User: The target is a bacterial acetyltransferase of the GNAT family. Where does my 73-residue minibinder sit on it?

Target: MNRPRRSDEQHFLSEPLSPEHRHDDFSCGRTSLDLWLRQHALRAQRAGTARTHVWTVRGSMSVRAYYAVAPTQLNREDGLSRSMSAGYTSVPAYLVARLAVDLELQGRGLGAELLLDALELIVEAAELGGGRLVVVDAIDEMARAFYEHHGFTRIGGSDRLVIKVATVADVLRRSKRL

Starting binder: MSKEKLEEAIEIIKNFFKALSKDKKYKKSSEDEEKLFKKSGGNTELVIKAFQEFLDKNPDEFSLFFKFIFFKR

The predicted pose of the binder on its target:
Amino acid sequence: MNRPRRSDEQHFLSEPLSPEHRHDDFSCGRTSLDLWLRQHALRAQRAGTARTHVWTVRGSMSVRAYYAVAPTQLNREDGLSRSMSAGYTSVPAYLVARLAVDLELQGRGLGAELLLDALELIVEAAELGGGRLVVVDAIDEMARAFYEHHGFTRIGGSDRLVIKVATVADVLRRSKRL
Amino acid sequence: MSKEKLEEAIEIIKNFFKALSKDKKYKKSSEDEEKLFKKSGGNTELVIKAFQEFLDKNPDEFSLFFKFIFFKR
């Protein structure tokens, strides 16, 4: 079991997705995110192509939120700044591929806490494996504003945003979440 | 990093290179392990730093290490 997360007097457990988790009733308001969890997440977990973590309430296997992290690389020609690329043509990165909170729990700041949980996982992995950037793809303007509020910066004119792993680690350390 | 975490990290790195050596696709990269440890003179923190630099230069191995770190143990 991973560390609990608290919101509005409720503590969530953050743990790796397993076959015992129940996700049939999960609904975040985006069908593609709901279906990916139900139909693809376990296969990706077993193949190691993406790592999914879920939030559950103690005593329940029902998924209330989830994120998926995957390795990726970004090309400097995609519009990375000199600071982001550090002179490399191809930059290793961690993609937060999916981030979803059950509709019943939205509007409570849990999206931010879920993102921080994903970033903590990434920083821990980077302590050994390196990797320069965290990248996200915003599905709409609201998602873009959310990531920009958390320090991500758009690359080019696209919906792709990045932040340096070192920056995330520094922020988490100052807030004592690490 | 604690001494215990550093020792665990070294074991993970060694096991990763062992896995690389079993796959012809990564055989050339697996040969860099000896240079990593030799260059570092037994200094655990220097080995980890050199490993991170290795992965920075080898994007496919970075992606493979992602799988590996979540399936250790």
């Amino acid at each position: 079991m991973n560390r609990p997360r608290r919101s509005d007097e409720q503590h969530f457990l953050s743990e790796p997705l397993s076959p015992e988790h129940r996700h049939d009733d999960f609904s975040c308001g985006r069908t593609s995110l709901d279906l990916w969890l139900r139909q693809h997440a376990l296969r990706a977990q077993r193949a190691g192509t993406a790592r999914t973590h879920v939030w559950t309430v103690r005593g329940s296997m029902s998924v209330r939120a989830y994120y998926a992290v995957a390795p990726t690389q970004l090309n400097r020609e995609d519009g990375l700044s000199r600071s982001m690329s550090a002179g490399y043509t191809s930059v290793p990165a961690y993609l937060v591929a999916r981030l979803a909170v059950d509709l019943e729990l939205q509007g409570r700041g849990l999206g931010a806490e879920l993102l921080l949980d994903a970033l903590e996982l990434i920083v821990e992995a980077a302590e050994l494996g390196g990797g320069r950037l965290v990248v996200v793809d915003a599905i709409d303007e609201m998602a873009r504003a959310f990531y920009e509020h958390h320090g991500f910066t758009r690359i080019g004119g696209s919906d792709r945003l990045v932040i340096k792993v070192a920056t995330v680690a520094d922020v988490l350390r100052r807030s004592k979440r690490l | 990093m604690s001494k215990e975490k550093l020792e665990e990290a070294i074991e993970i790195i060694k096991n990763f290179f062992k896995a690389l050596s079993k796959d012809k696709k990564y055989k050339k990269s697996s040969e860099d392990e000896e240079k990593l440890f030799k260059k570092s003179g037994g200094n655990t923190e220097l080995v980890i730093k050199a490993f991170q630099e290795f992965l920075d230069k080898n994007p496919d191995e970075f992606s493979l290490f992602f799988k590996f770190i979540f399936f250790k143990r």

Advisor: It covers the end of a target helix, around L128 and G129, and neighbouring strands bearing R51, P71 and Y94. All structures and outcomes here are computed predictions, not assay measurements.

User: Binder D60, in helix 4, has no lasting target contact. Does D60E strengthen predicted binding?

Advisor: No, it roughly matches the start, which remains the baseline. The longer glutamate keeps the charge and also finds no steady partner.

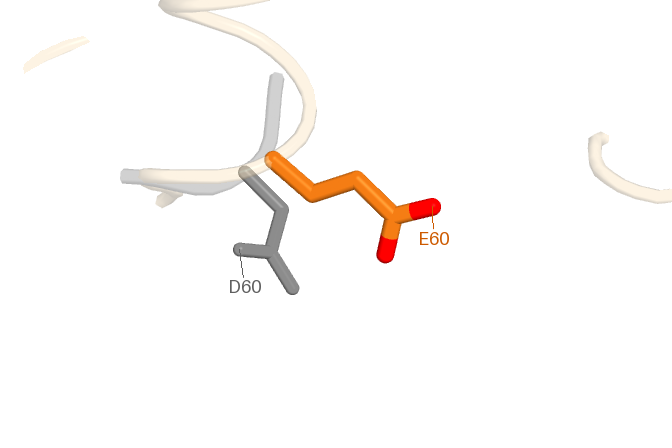
D60E, with the old side chain gray and the new orange; target residues, otherwise blue, are too distant to appear. The close-ups each come from a single predicted structure, whose polar contacts are dashed; only those that persist from model to model count as bonds in the text.

User: Binder D56, in helix 3, grazes target P92 and G131. Does D56N improve or worsen modelled binding?

Advisor: It improves it, and joins the baseline. N56 rests against target Y88 and P92 and hydrogen-bonds to the G131 backbone. Unlike aspartate, its amide can donate a hydrogen bond, which probably helps.

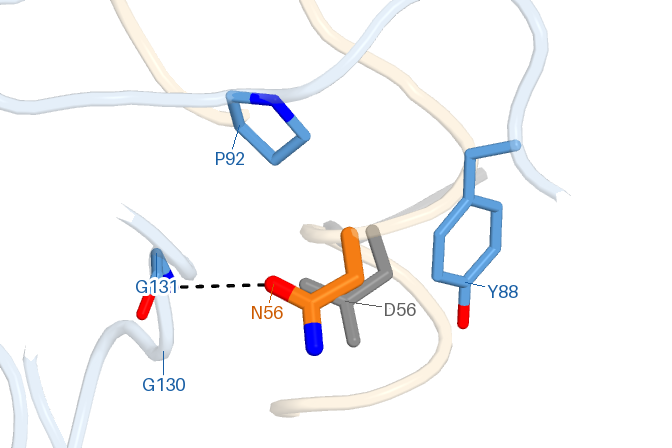
D56N beside target Y88, P92, G130 and G131.

User: Binder F51, in helix 3, only brushes target L128. With F51L, is a poorer binder expected?

Advisor: No, a better one, so F51L is kept. Leucine still hardly reaches L128. Binder M1, Q52 and F66 gain contacts with target E127, L128 and A50 respectively, while N56 leaves target Y88. The smaller residue may let the binder settle differently.

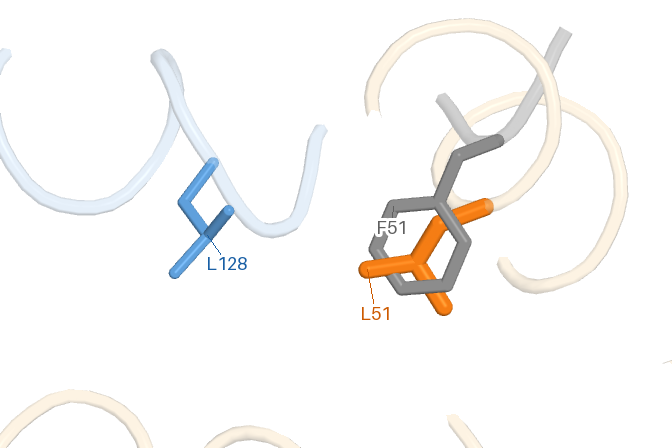
F51L near target L128.

User: Binder S63, in helix 4, lies against target P71. Is predicted binding better after S63Y?

Advisor: No, it is far worse. Tyrosine touches target P71 and T72, but the three contacts gained with F51L disappear. Its bulk may displace the helix.

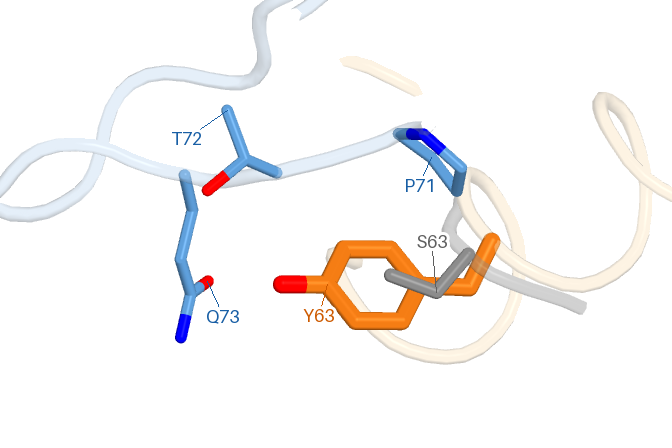
S63Y with target P71, T72 and Q73.

User: Binder F66, in helix 4, contacts target A50, R51, V69, A70, P71 and Y94; F70, in the following loop, meets target R51, L121 and A125. Rate F66M plus F70Q as positive, negative or null for predicted affinity.

Advisor: Negative, most likely. M66 keeps P71 and Y94 and makes a backbone hydrogen bond to R51, while Q70 disengages. Lost aromatic packing is a plausible cause, though this candidate cannot separate the mutations.

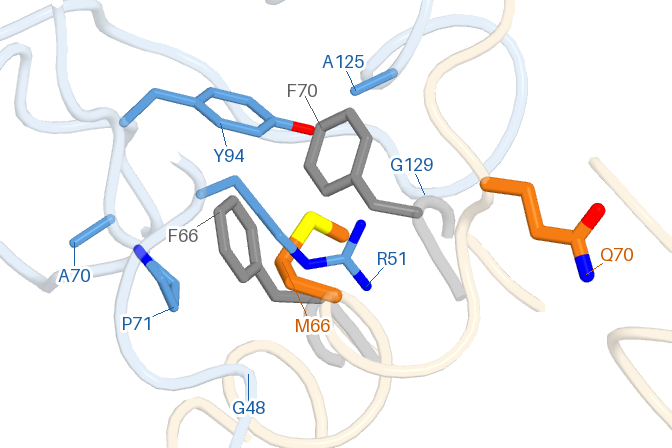
F66M and F70Q amid target R51, A70, P71, Y94 and A125.

User: Binder P59, early in helix 4, touches target Q73. True or false: P59L favors modelled binding over the baseline.

Advisor: False; it strongly disfavors it. No reliable pose emerges, so contacts cannot explain why. Proline's rigid ring may set the start of the helix.

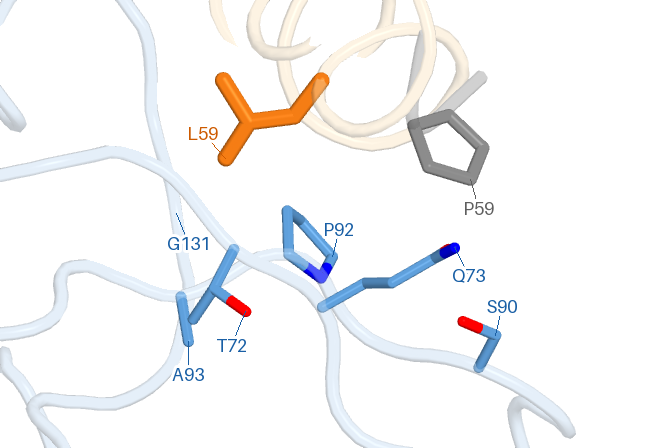
P59L overlaid on the earlier pose, near target Q73, S90 and P92.

User: Binder K35, in helix 2, has no stable target partner, and S63 meets target P71. Does K35E with S63F bring stronger predicted binding?

Advisor: No, it weakens greatly. E35 stays unengaged. F63 touches target P71 and T72, while binder F66 loses target A50 and R51. Crowding at 63 is the likelier cause, given S63Y.

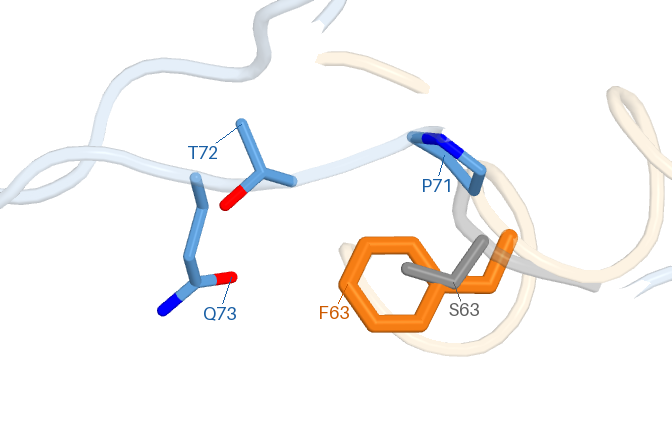
S63F beside target P71, T72 and Q73.

User: Binder L55, in helix 3, rests on target G129. Does L55H improve or worsen computed binding?

Advisor: It worsens it sharply, although histidine keeps that contact and hydrogen-bonds to the G129 backbone. A polar ring probably fits this close approach less well than leucine.

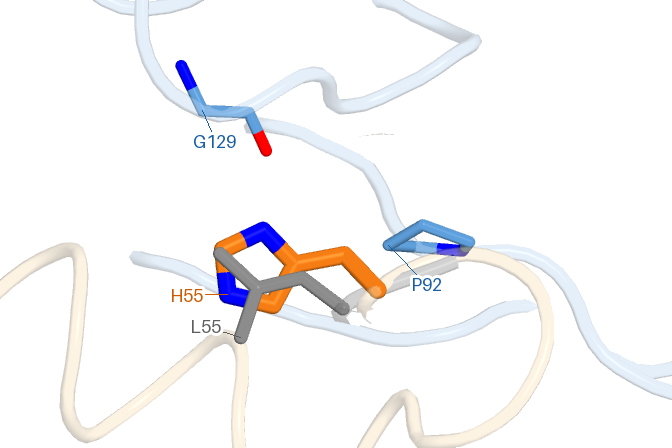
L55H with target P92 and G129.

User: Binder L36, in helix 2, makes no regular target contact, while F70 covers target R51, L121 and A125. Suppose L36I and F70N are present. Is predicted binding poorer?

Advisor: No, better, and both enter the baseline. Neither new residue holds the target, but binder D60 hydrogen-bonds to target Q73, and target R51 gains a backbone hydrogen bond with binder K67 and packing from F71. The tail may rearrange favorably, though neither mutation can be credited alone.

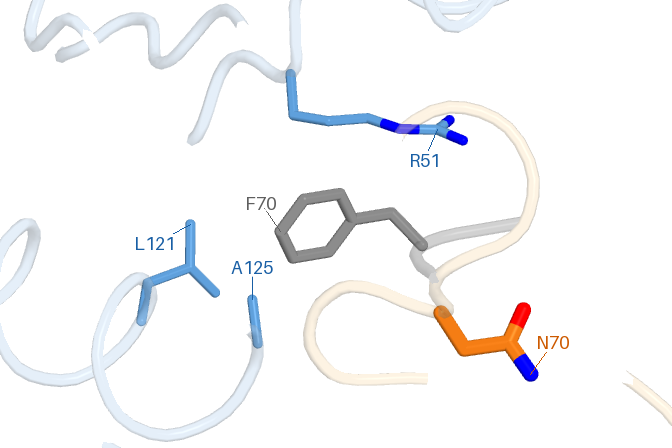
F70N near target R51, L121 and A125.

User: Binder P59 now touches target Q73 and S90, and S63 still meets P71. Is modelled binding better after P59L plus S63Y?

Advisor: No, much worse, with no dependable placement. Each mutation is harmful alone on the previous baseline, so both may contribute.

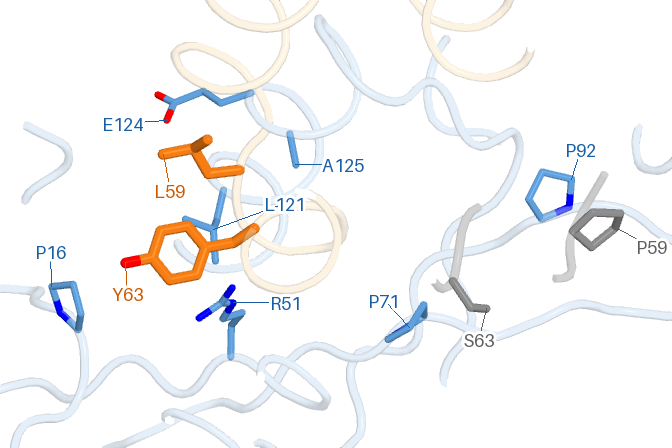
P59L and S63Y superimposed on the earlier pose, with target residues including R51, P71 and P92.

User: Rate P59L alone, replacing that same contact with target Q73 and S90, for predicted affinity against this baseline.

Advisor: Strongly negative, most likely. The pose is again uncertain, suggesting that proline matters in both backgrounds.

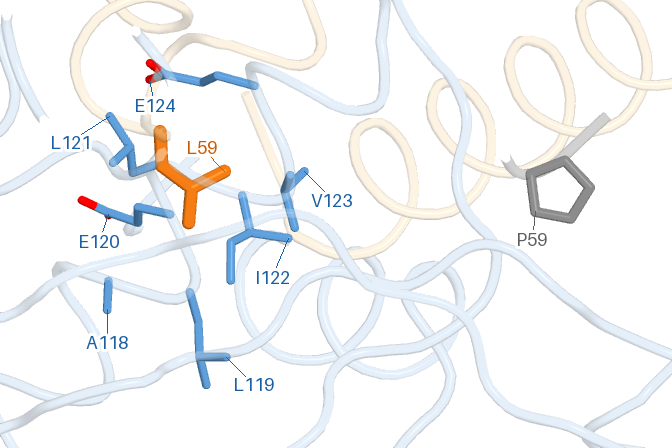
P59L laid onto the earlier pose, with target A118 through E124.

User: Binder A19, in helix 1, lacks a steady target contact, and S63 adjoins target P71. True or false: A19Y with S63Y favors computed binding.

Advisor: False; it heavily disfavors it. Y19 finds no partner, and Y63 touches target T49 and P71. Binder P59 loses target S90, and D60 its bond to target Q73. Again, a ring at 63 seems too large.

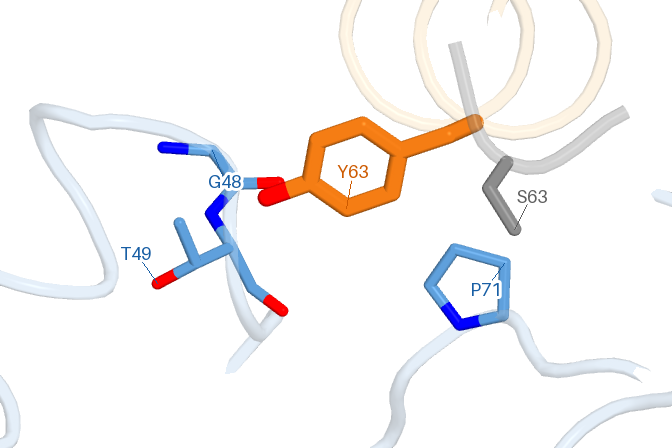
S63Y beside target G48, T49 and P71.

User: In the binder's tail, I69 touches target A125, and F71 meets target R51, L121 and A125. Does I69Y plus F71Y strengthen predicted binding?

Advisor: No, it weakens. Y69 reaches target A125 and L128, but Y71 loses its hold. The added hydroxyl may suit that largely nonpolar patch poorly, though either mutation could be responsible.

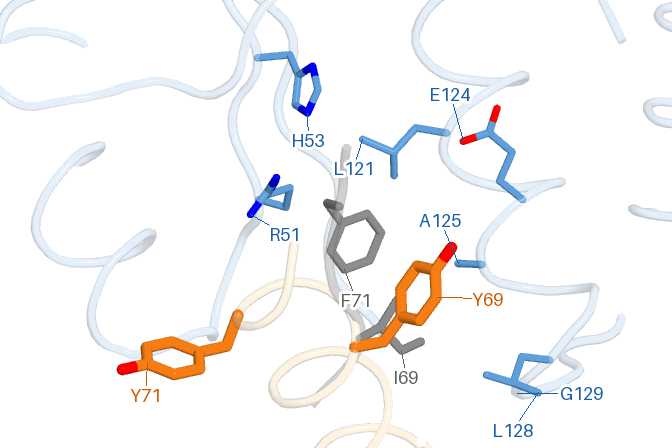
I69Y and F71Y with target R51, L121, A125 and L128.

User: Binder Q52, in helix 3, hydrogen-bonds to the target backbone at A126, E127 and L128 and touches G130. Tail residue K72 skims target P16 and E124. Does Q52K with K72V improve or worsen expected binding?

Advisor: It worsens it greatly, leaving no trustworthy pose. Glutamine appears to cap the target helix, a role lysine may fill poorly, but K72V could also contribute.

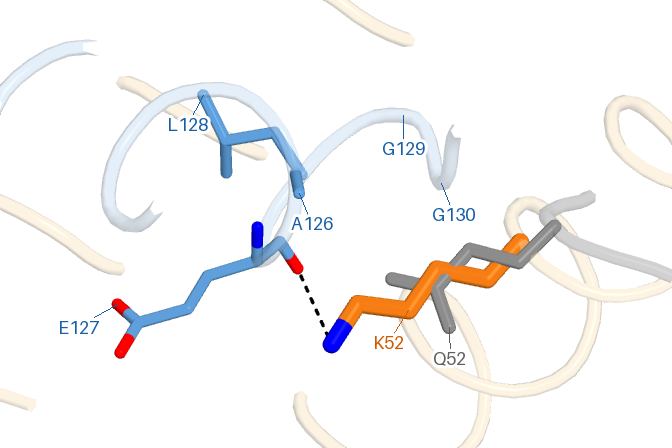
Q52K beside target A126 through G130.

User: Binder L55 lies on target G129, and I69 on target A125. With L55N and I69L, is a poorer binder predicted?

Advisor: Yes, a far poorer one, without a reliable placement. As with L55H, polarity at 55 may be the problem, although I69L is not tested separately.

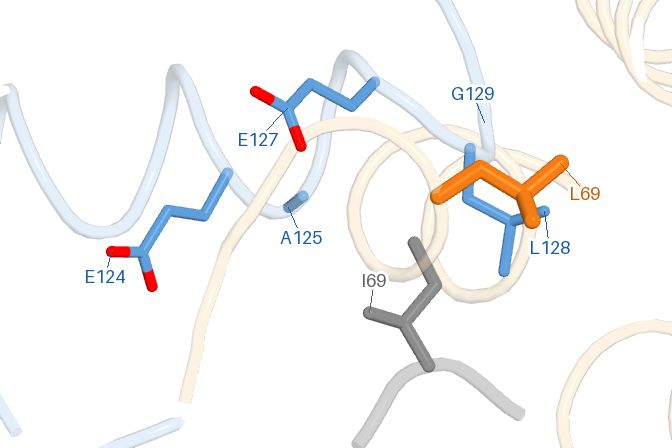
I69L overlaid on the earlier pose, near target E124, A125 and L128.

User: Which candidate is best overall?

Advisor: The one carrying L36I, F51L, D56N and F70N, predicted to bind far better than the start.

Final binder: MSKEKLEEAIEIIKNFFKALSKDKKYKKSSEDEEKIFKKSGGNTELVIKALQEFLNKNPDEFSLFFKFINFKR

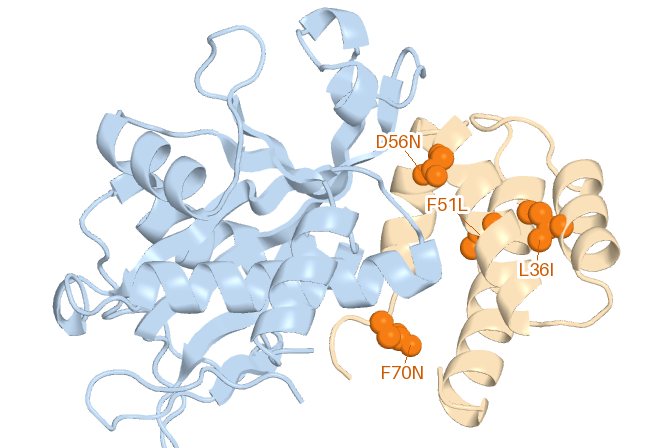
The final complex, with the target pale blue, the binder pale orange and mutated side chains as orange spheres.

User: What does this target want from a binder?

Advisor: The predictions favor nonpolar side chains around target L128 and G129, supplied by binder I12, I13, I48, L55 and F65, with the Q52 amide bonding to the backbone at that helix end. Aromatic binder residues F62 and F66 cover the strands around target P71 and Y94, while F71 covers target R51, L121 and A125.

They also favor proline at binder position 59, a small residue at 63, leucine at 51 and asparagine at 56, although N56's early contacts do not persist in the final model. Position 70 need not be aromatic, at least alongside L36I. They argue against rings at 63, polar residues at 55 and leucine at 59 and, less certainly because the mutations come in pairs, against replacing Q52, F66 or F71.